# Designing a minibinder against a VapC family toxin

The target is a type II toxin-antitoxin system VapC family toxin from the TACK group.

Target sequence: MKAVLDTRFFIASLESKDEQFKKWARLTLDALEKTANHGLVPSIVILELYKIQLERFGKDVAETRLNSVLKSKLHIINLDSAIAIQAAKLRCKYPQLPTADAVIAATAIKTGSDCVLTDDNHIKQIKETKTRWL

Starting binder: NSSARGSGELSELSELMISHLIEVMFAVEDEEDAREASELARAILRGEISEEEGYRRLIAMMIRIAEHASPAFRRRLLAMIAELREEWRRENQ

A model of the two together, with the target as the first chain:
């Protein structure tokens, strides 16, 4: 099983005030890190996550949280030309689709992922990939 | 400290059941199956059903899904069932 994680998943995991939701997010990460499963993180999610954490909590917290993701069993997927071309096609087909969301969805398409783990309405409109949420 | 200590903690079996339900939710093709898996996982997490009821429902769900699953997903489902049955025995002996 292979799933792409977006920025909203990590923000929810780190910052939710609902303790049951945070426990659900932790258990989701644990499931994705098992050897039979693959959690994929597009590198643009690293950009967004670090920016948000840096703005809200400062450098030390942001680096600690980012390093936790980078040292995990999650797979960081870099934006290459194949993903970029797929993202461009998605933006042409879905005119309101932001670039970051297009890159995230394109990563799922190009990696053959089962779903994108998100509640983002922009990504949910994309028929080429499936979404699931907590 | 209150006498209800540990009320927010999940047993190893309950955590395993929720972990398996998350895998099912992400892997199934059928949107209704995904919704049922999510709802069962949430009920277990919130303590809205007993651990025994959650176990029974999860086993039945995985067997039902395995009947029509691809060979690879069927093998994974059977492995998950075996793992749950082992953990059930461990907690109930």

All structures and outcomes here are computed predictions, with no experiment to confirm them.

## Helices 1 and 2 and the leading loop

Trial 1 makes F26G+R42Y+L45F in the starting binder, our initial reference. Phe26, on helix 1, packs against target Met1, Thr28, Leu32, Cys115, Leu117 and Arg132. On helix 2, Arg42 hydrogen-bonds to the target's Leu134 backbone, and Leu45 rests on its Gln20, Lys23 and Trp24. The predicted outcome is a decline in binding. No reliable pose emerges; stripping away the buried ring is a plausible cause, though the edits cannot be separated.

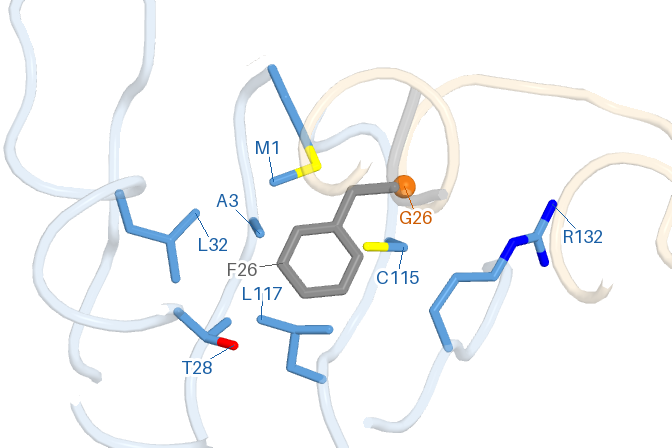
The F26G site among target residues including Met1, Leu32, Cys115 and Leu117, with old side chains gray, new ones orange and target residues blue. These views use one predicted model apiece and draw its polar contacts as dashes; the text follows the consensus of the predictions, so the two can differ.

Trial 2, I18E, replaces a helix 1 isoleucine lying against target Trp24 and Leu27. With this edit, the binder is expected to underperform the reference. Its placement becomes uncertain, probably because a carboxylate is costly to bury against these nonpolar residues.

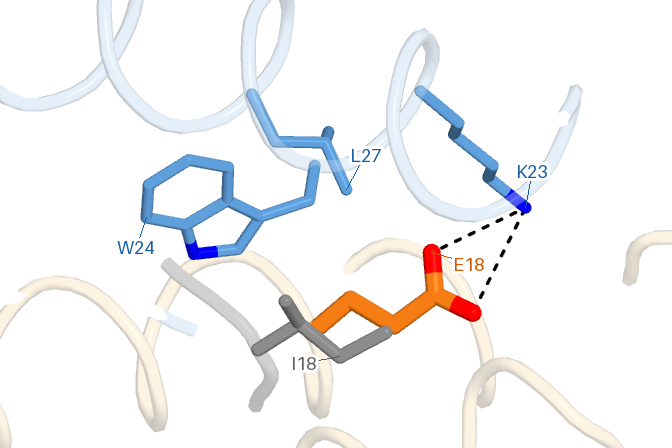
I18E beside target Lys23, Trp24 and Leu27.

Trial 3 is L10D+S38Q+E67A. Leu10, in the leading loop, leans on target Lys23, while Ser38 (helix 2) and Glu67 (helix 3) have no steady partners. The binder is now predicted to bind more readily, and it becomes the reference. Asp10 forms a salt bridge with Lys23, Gln38 reaches the target's Trp133 backbone, and Ala67 stays clear of the interface. Either new polar contact could explain the gain. Binder Arg76 also ends up near the like-charged target Lys34.

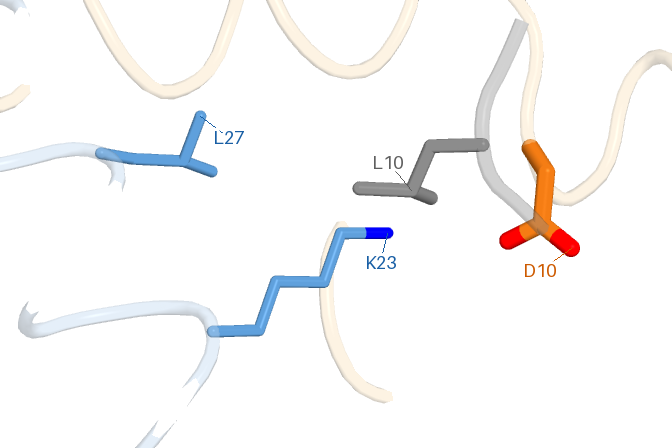
L10D with target Lys23 and Leu27.

Trial 4 is E9D+E15A+E31K. Glu9, in the loop, grazes target Lys23. Glu15, on helix 1, packs on target Lys23 and Leu27 and pairs with Arg26, while Glu31, on helix 2, pairs with target Arg132. According to the prediction, this variant binds worse than the reference. None of the replacements holds a steady contact, and losing both salt bridges is the likely cost.

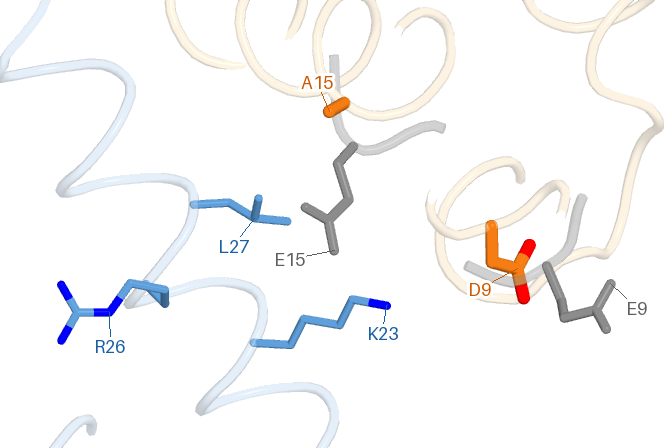
E15A and E9D near target Lys23, Arg26 and Leu27.

Trial 5, E23D, shortens a helix 1 glutamate that packs on target Met1 and hydrogen-bonds to Asn37. Predicted binding drops sharply. Asp23 pairs with target Lys34 instead, and binder Phe26 slips off target Cys115, Leu117 and Arg132. The shorter reach seems to shift the binder, and a new salt bridge does not compensate.

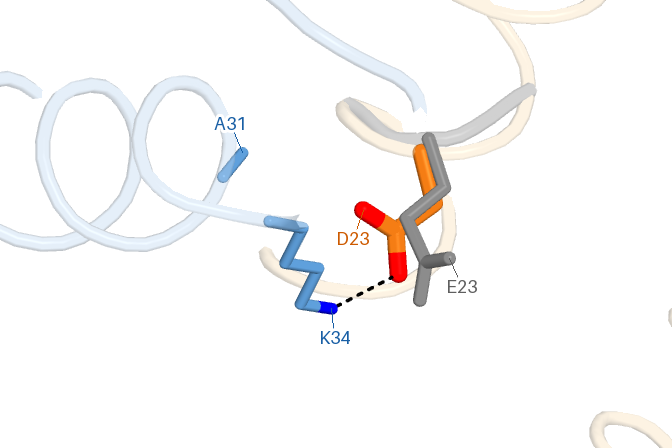
E23D near target Ala31 and Lys34, with the old binder laid onto the new pose.

Trial 6 brings E9K+D10S to the loop, where Glu9 brushes target Lys23 and Asp10 pairs with it. The computed outcome is essentially no change, so the reference stays. Lys9 remains peripheral and Ser10 hydrogen-bonds to Lys23, suggesting that a neutral polar partner can serve here.

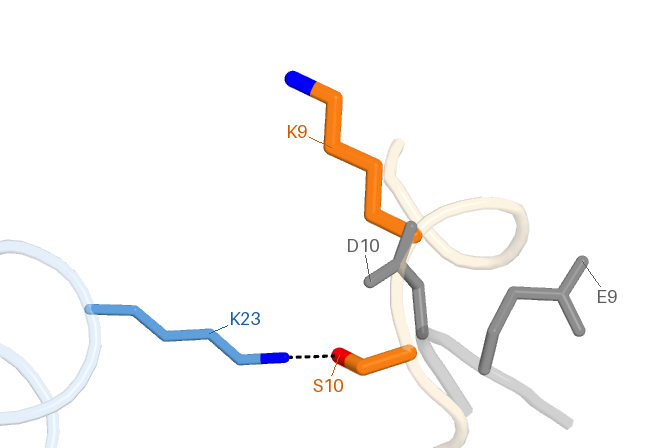
D10S and E9K beside target Lys23.

## The middle of helix 1 and its surroundings

Trial 7 is H20S+I22Y+E23N, all on helix 1. His20 skims target Lys34, Ile22 sits against target Trp24, Leu27 and Thr28, and Glu23 holds target Met1 and Asn37. With these edits, the binder should fall far below the reference in predicted binding. There is no dependable pose to inspect. Tyrosine may crowd the site, and asparagine shares aspartate's short reach.

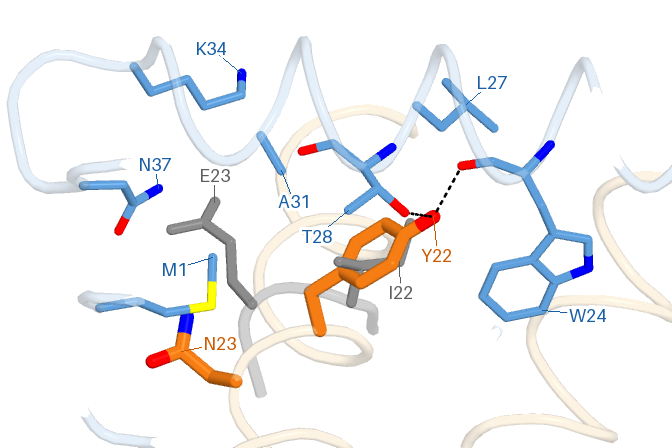
I22Y and E23N among target residues including Met1, Trp24, Leu27, Thr28 and Asn37.

Trial 8, I18Q+E23Y+A41L, alters Ile18 on target Trp24 and Leu27, Glu23 on target Met1 and Asn37, and Ala41, which meets Trp24 from helix 2. The binder is now expected to bind far less readily. The docking is unresolved, so added polarity at 18 and added bulk at 23 and 41 all remain suspects.

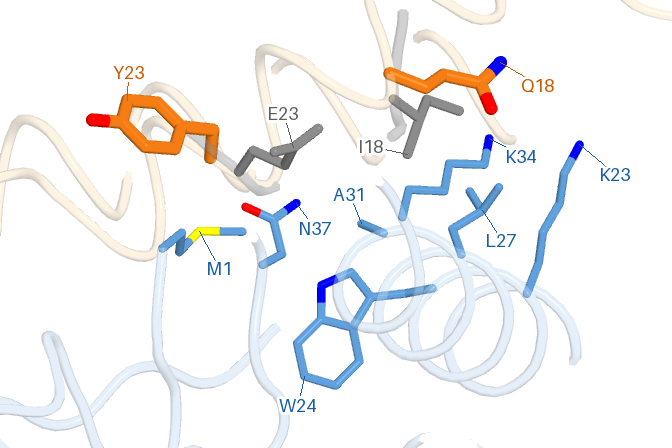
E23Y and I18Q with target residues including Met1, Trp24, Leu27 and Asn37.

Trial 9, E23D+L45S, again shortens the glutamate on target Met1 and Asn37, and replaces the leucine covering target Gln20, Lys23 and Trp24. The prediction has this variant binding far worse than the reference. No trustworthy pose remains. E23D was already costly alone, so the serine's share is unknown.

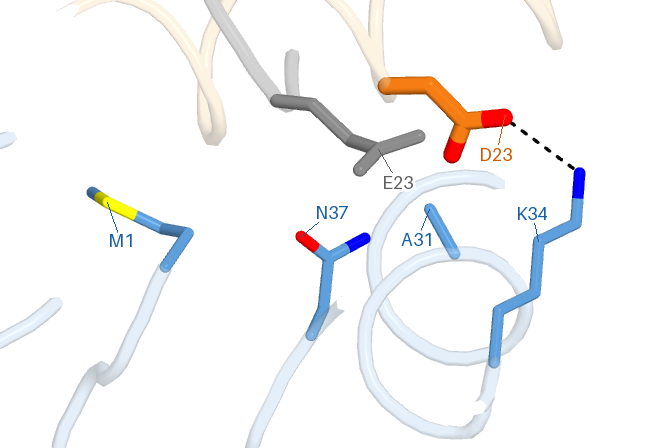
E23D near target Met1, Ala31, Lys34 and Asn37.

Trial 10 is I22E+R76D. Ile22 contacts target Trp24, Leu27 and Thr28, and Arg76, on helix 4, lies near target Lys34. Modelled binding falls steeply. The binder finds no convincing placement; burying a charge at 22 probably outweighs any relief of repulsion at 76.

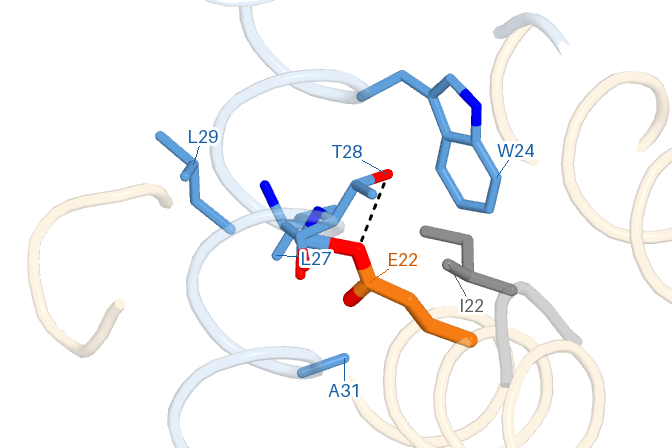
I22E among target Trp24, Leu27, Thr28, Leu29 and Ala31.

Trial 11 makes I18E+A41V+R42H. Ile18 and Ala41 both touch target Trp24, Ile18 also touches Leu27, and Arg42 bonds to the target's Leu134 backbone. The predicted outcome is a large decline. Glu18 keeps only Leu27, Val41 hardly reaches Trp24, and His42 packs on Leu134 without the hydrogen bond. Binder Glu15 and Ser19 also lose their bonds to target Arg26 and Lys34, as though helix 1 has loosened.

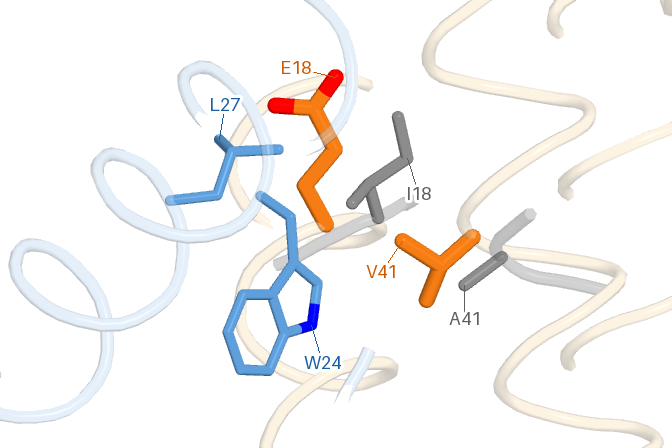
I18E and A41V beside target Trp24 and Leu27.

## Around the target's Arg132

Trial 12, E31W, replaces the helix 2 glutamate paired with target Arg132. Carrying this edit, the binder is predicted to underperform the reference badly. No pose is well defined. Together with the lysine in trial 4, this suggests that the position needs its negative charge.

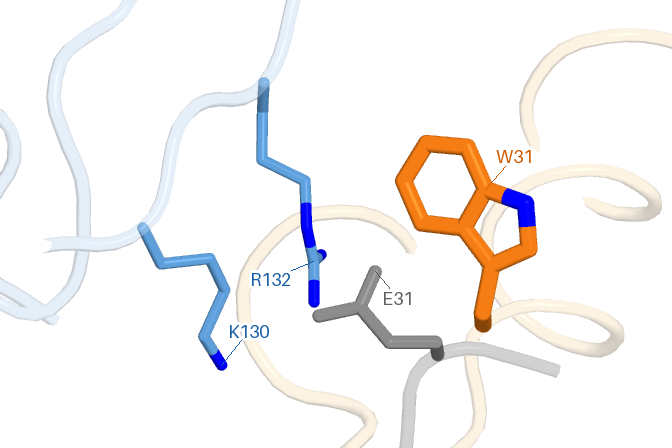
E31W near target Lys130 and Arg132.

Trial 13, E29P, removes a salt bridge to target Lys130 from the loop between helices 1 and 2. The binder is expected to bind about as before, and the reference is unchanged. Pro29 only brushes Lys130, so this ion pair, perhaps exposed to solvent, appears dispensable.

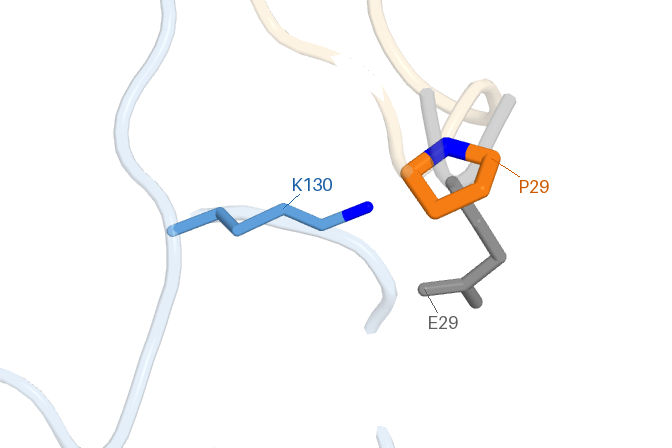
E29P beside target Lys130.

Trial 14 is F26I. In the reference, the ring contacts target Met1, Ala3, Thr28, Leu32, Cys115, Leu117 and Arg132. According to the prediction, this variant binds far better, and it becomes the reference. Ile26 keeps Met1, Ala3, Cys115 and Leu117, all on target strands, and gives up the rest. A compact, branched side chain probably seats better there, though the contacts alone do not explain so large a gain.

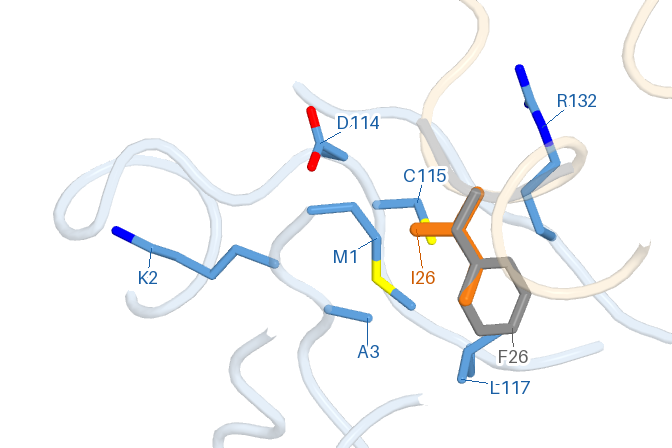
F26I among target residues including Met1, Ala3, Cys115, Leu117 and Arg132.

## The flanks of the interface

Trial 15 is A41G+R76A. Ala41 now has no steady target contact, and Arg76 still sits near target Lys34. Predicted binding stays about level, and neither edit is kept. Neither replacement engages the target. Removing the like charge brings no net benefit, unless the glycine masks it.

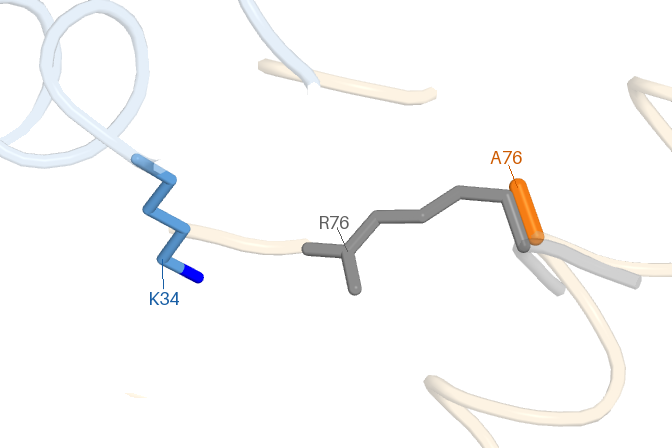
R76A near target Lys34.

Trial 16 makes M25I+R76Q. Met25, on helix 1, packs on target Arg132 and forms a backbone hydrogen bond with it, while Arg76 neighbors target Lys34. The computed outcome is improved binding, and this design becomes the reference. Ile25 preserves both interactions, Gln76 lightly touches target Met1 and Asn37, and binder Leu45 gains packing on target Leu134 and trades its packing on Gln20 for a backbone hydrogen bond. Better seating or reduced repulsion could be responsible.

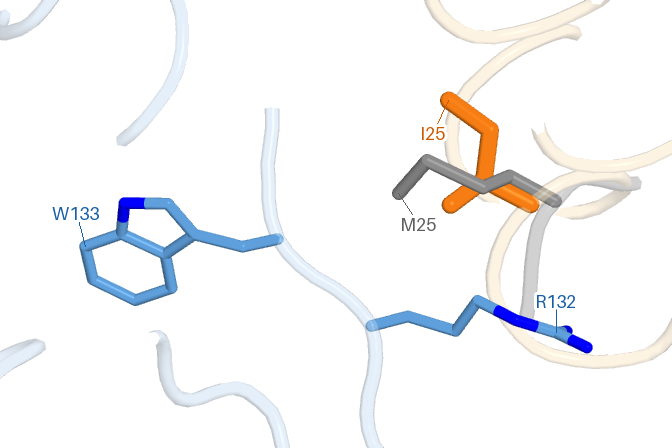
M25I with target Arg132 and Trp133.

Trial 17 is A41G alone, at an alanine now just touching target Leu134. With this edit, the binder is expected to trail the reference. Gly41 grazes target Trp24, and binder Ile18 and Ile25 gain packing there, but Leu45 loses its new contacts with Gln20 and Leu134. Glycine may loosen helix 2, a cost that in trial 15 was either absent or offset by R76A.

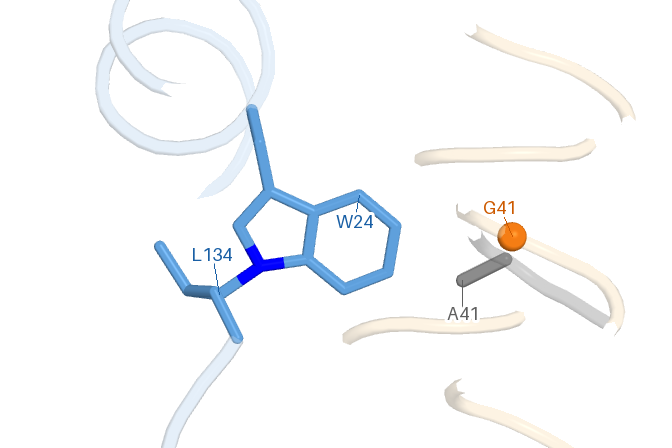
A41G between target Trp24 and Leu134.

## What the target wants

The best design comes from trial 16 and carries L10D+M25I+F26I+S38Q+E67A+R76Q. It has a confidently modelled interface and is predicted to bind far better than the start.

Final binder: NSSARGSGEDSELSELMISHLIEVIIAVEDEEDAREAQELARAILRGEISEEEGYRRLIAMMIRIAAHASPAFRRQLLAMIAELREEWRRENQ

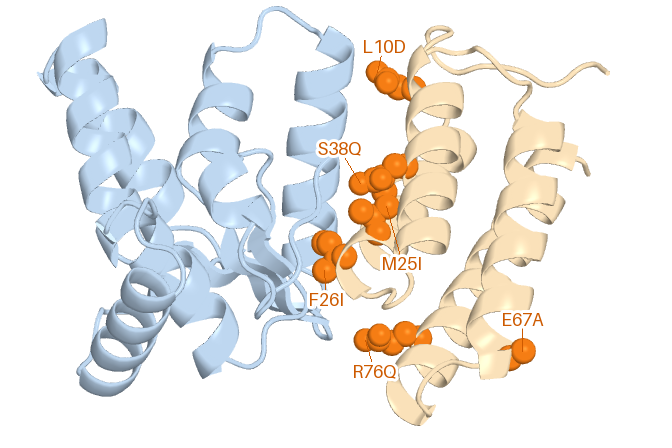
The final complex, with the target pale blue, the binder pale orange and side chains that differ from the start as orange spheres.

The predictions favor a compact hydrophobic face on helix 1: Ile18 and Ile22 on the target's Trp24 and Leu27 patch, and above all Ile26 against its Met1, Ala3, Cys115 and Leu117. Around this core, they favor a full-length Glu23 reaching target Met1, Lys34 and Asn37, and Glu31 paired with target Arg132.

With support only from combined edits, they also favor Glu15 facing target Arg26, aspartate or serine at 10 facing target Lys23, Gln38 at the target's Trp133 backbone, and Ile25, Leu45 and Gln76. Binder positions 9 and 29 look tolerant.

The predictions argue against charge at 18 or 22, a shortened side chain at 23, loss of the acid at 31 and, in the final setting, glycine at 41.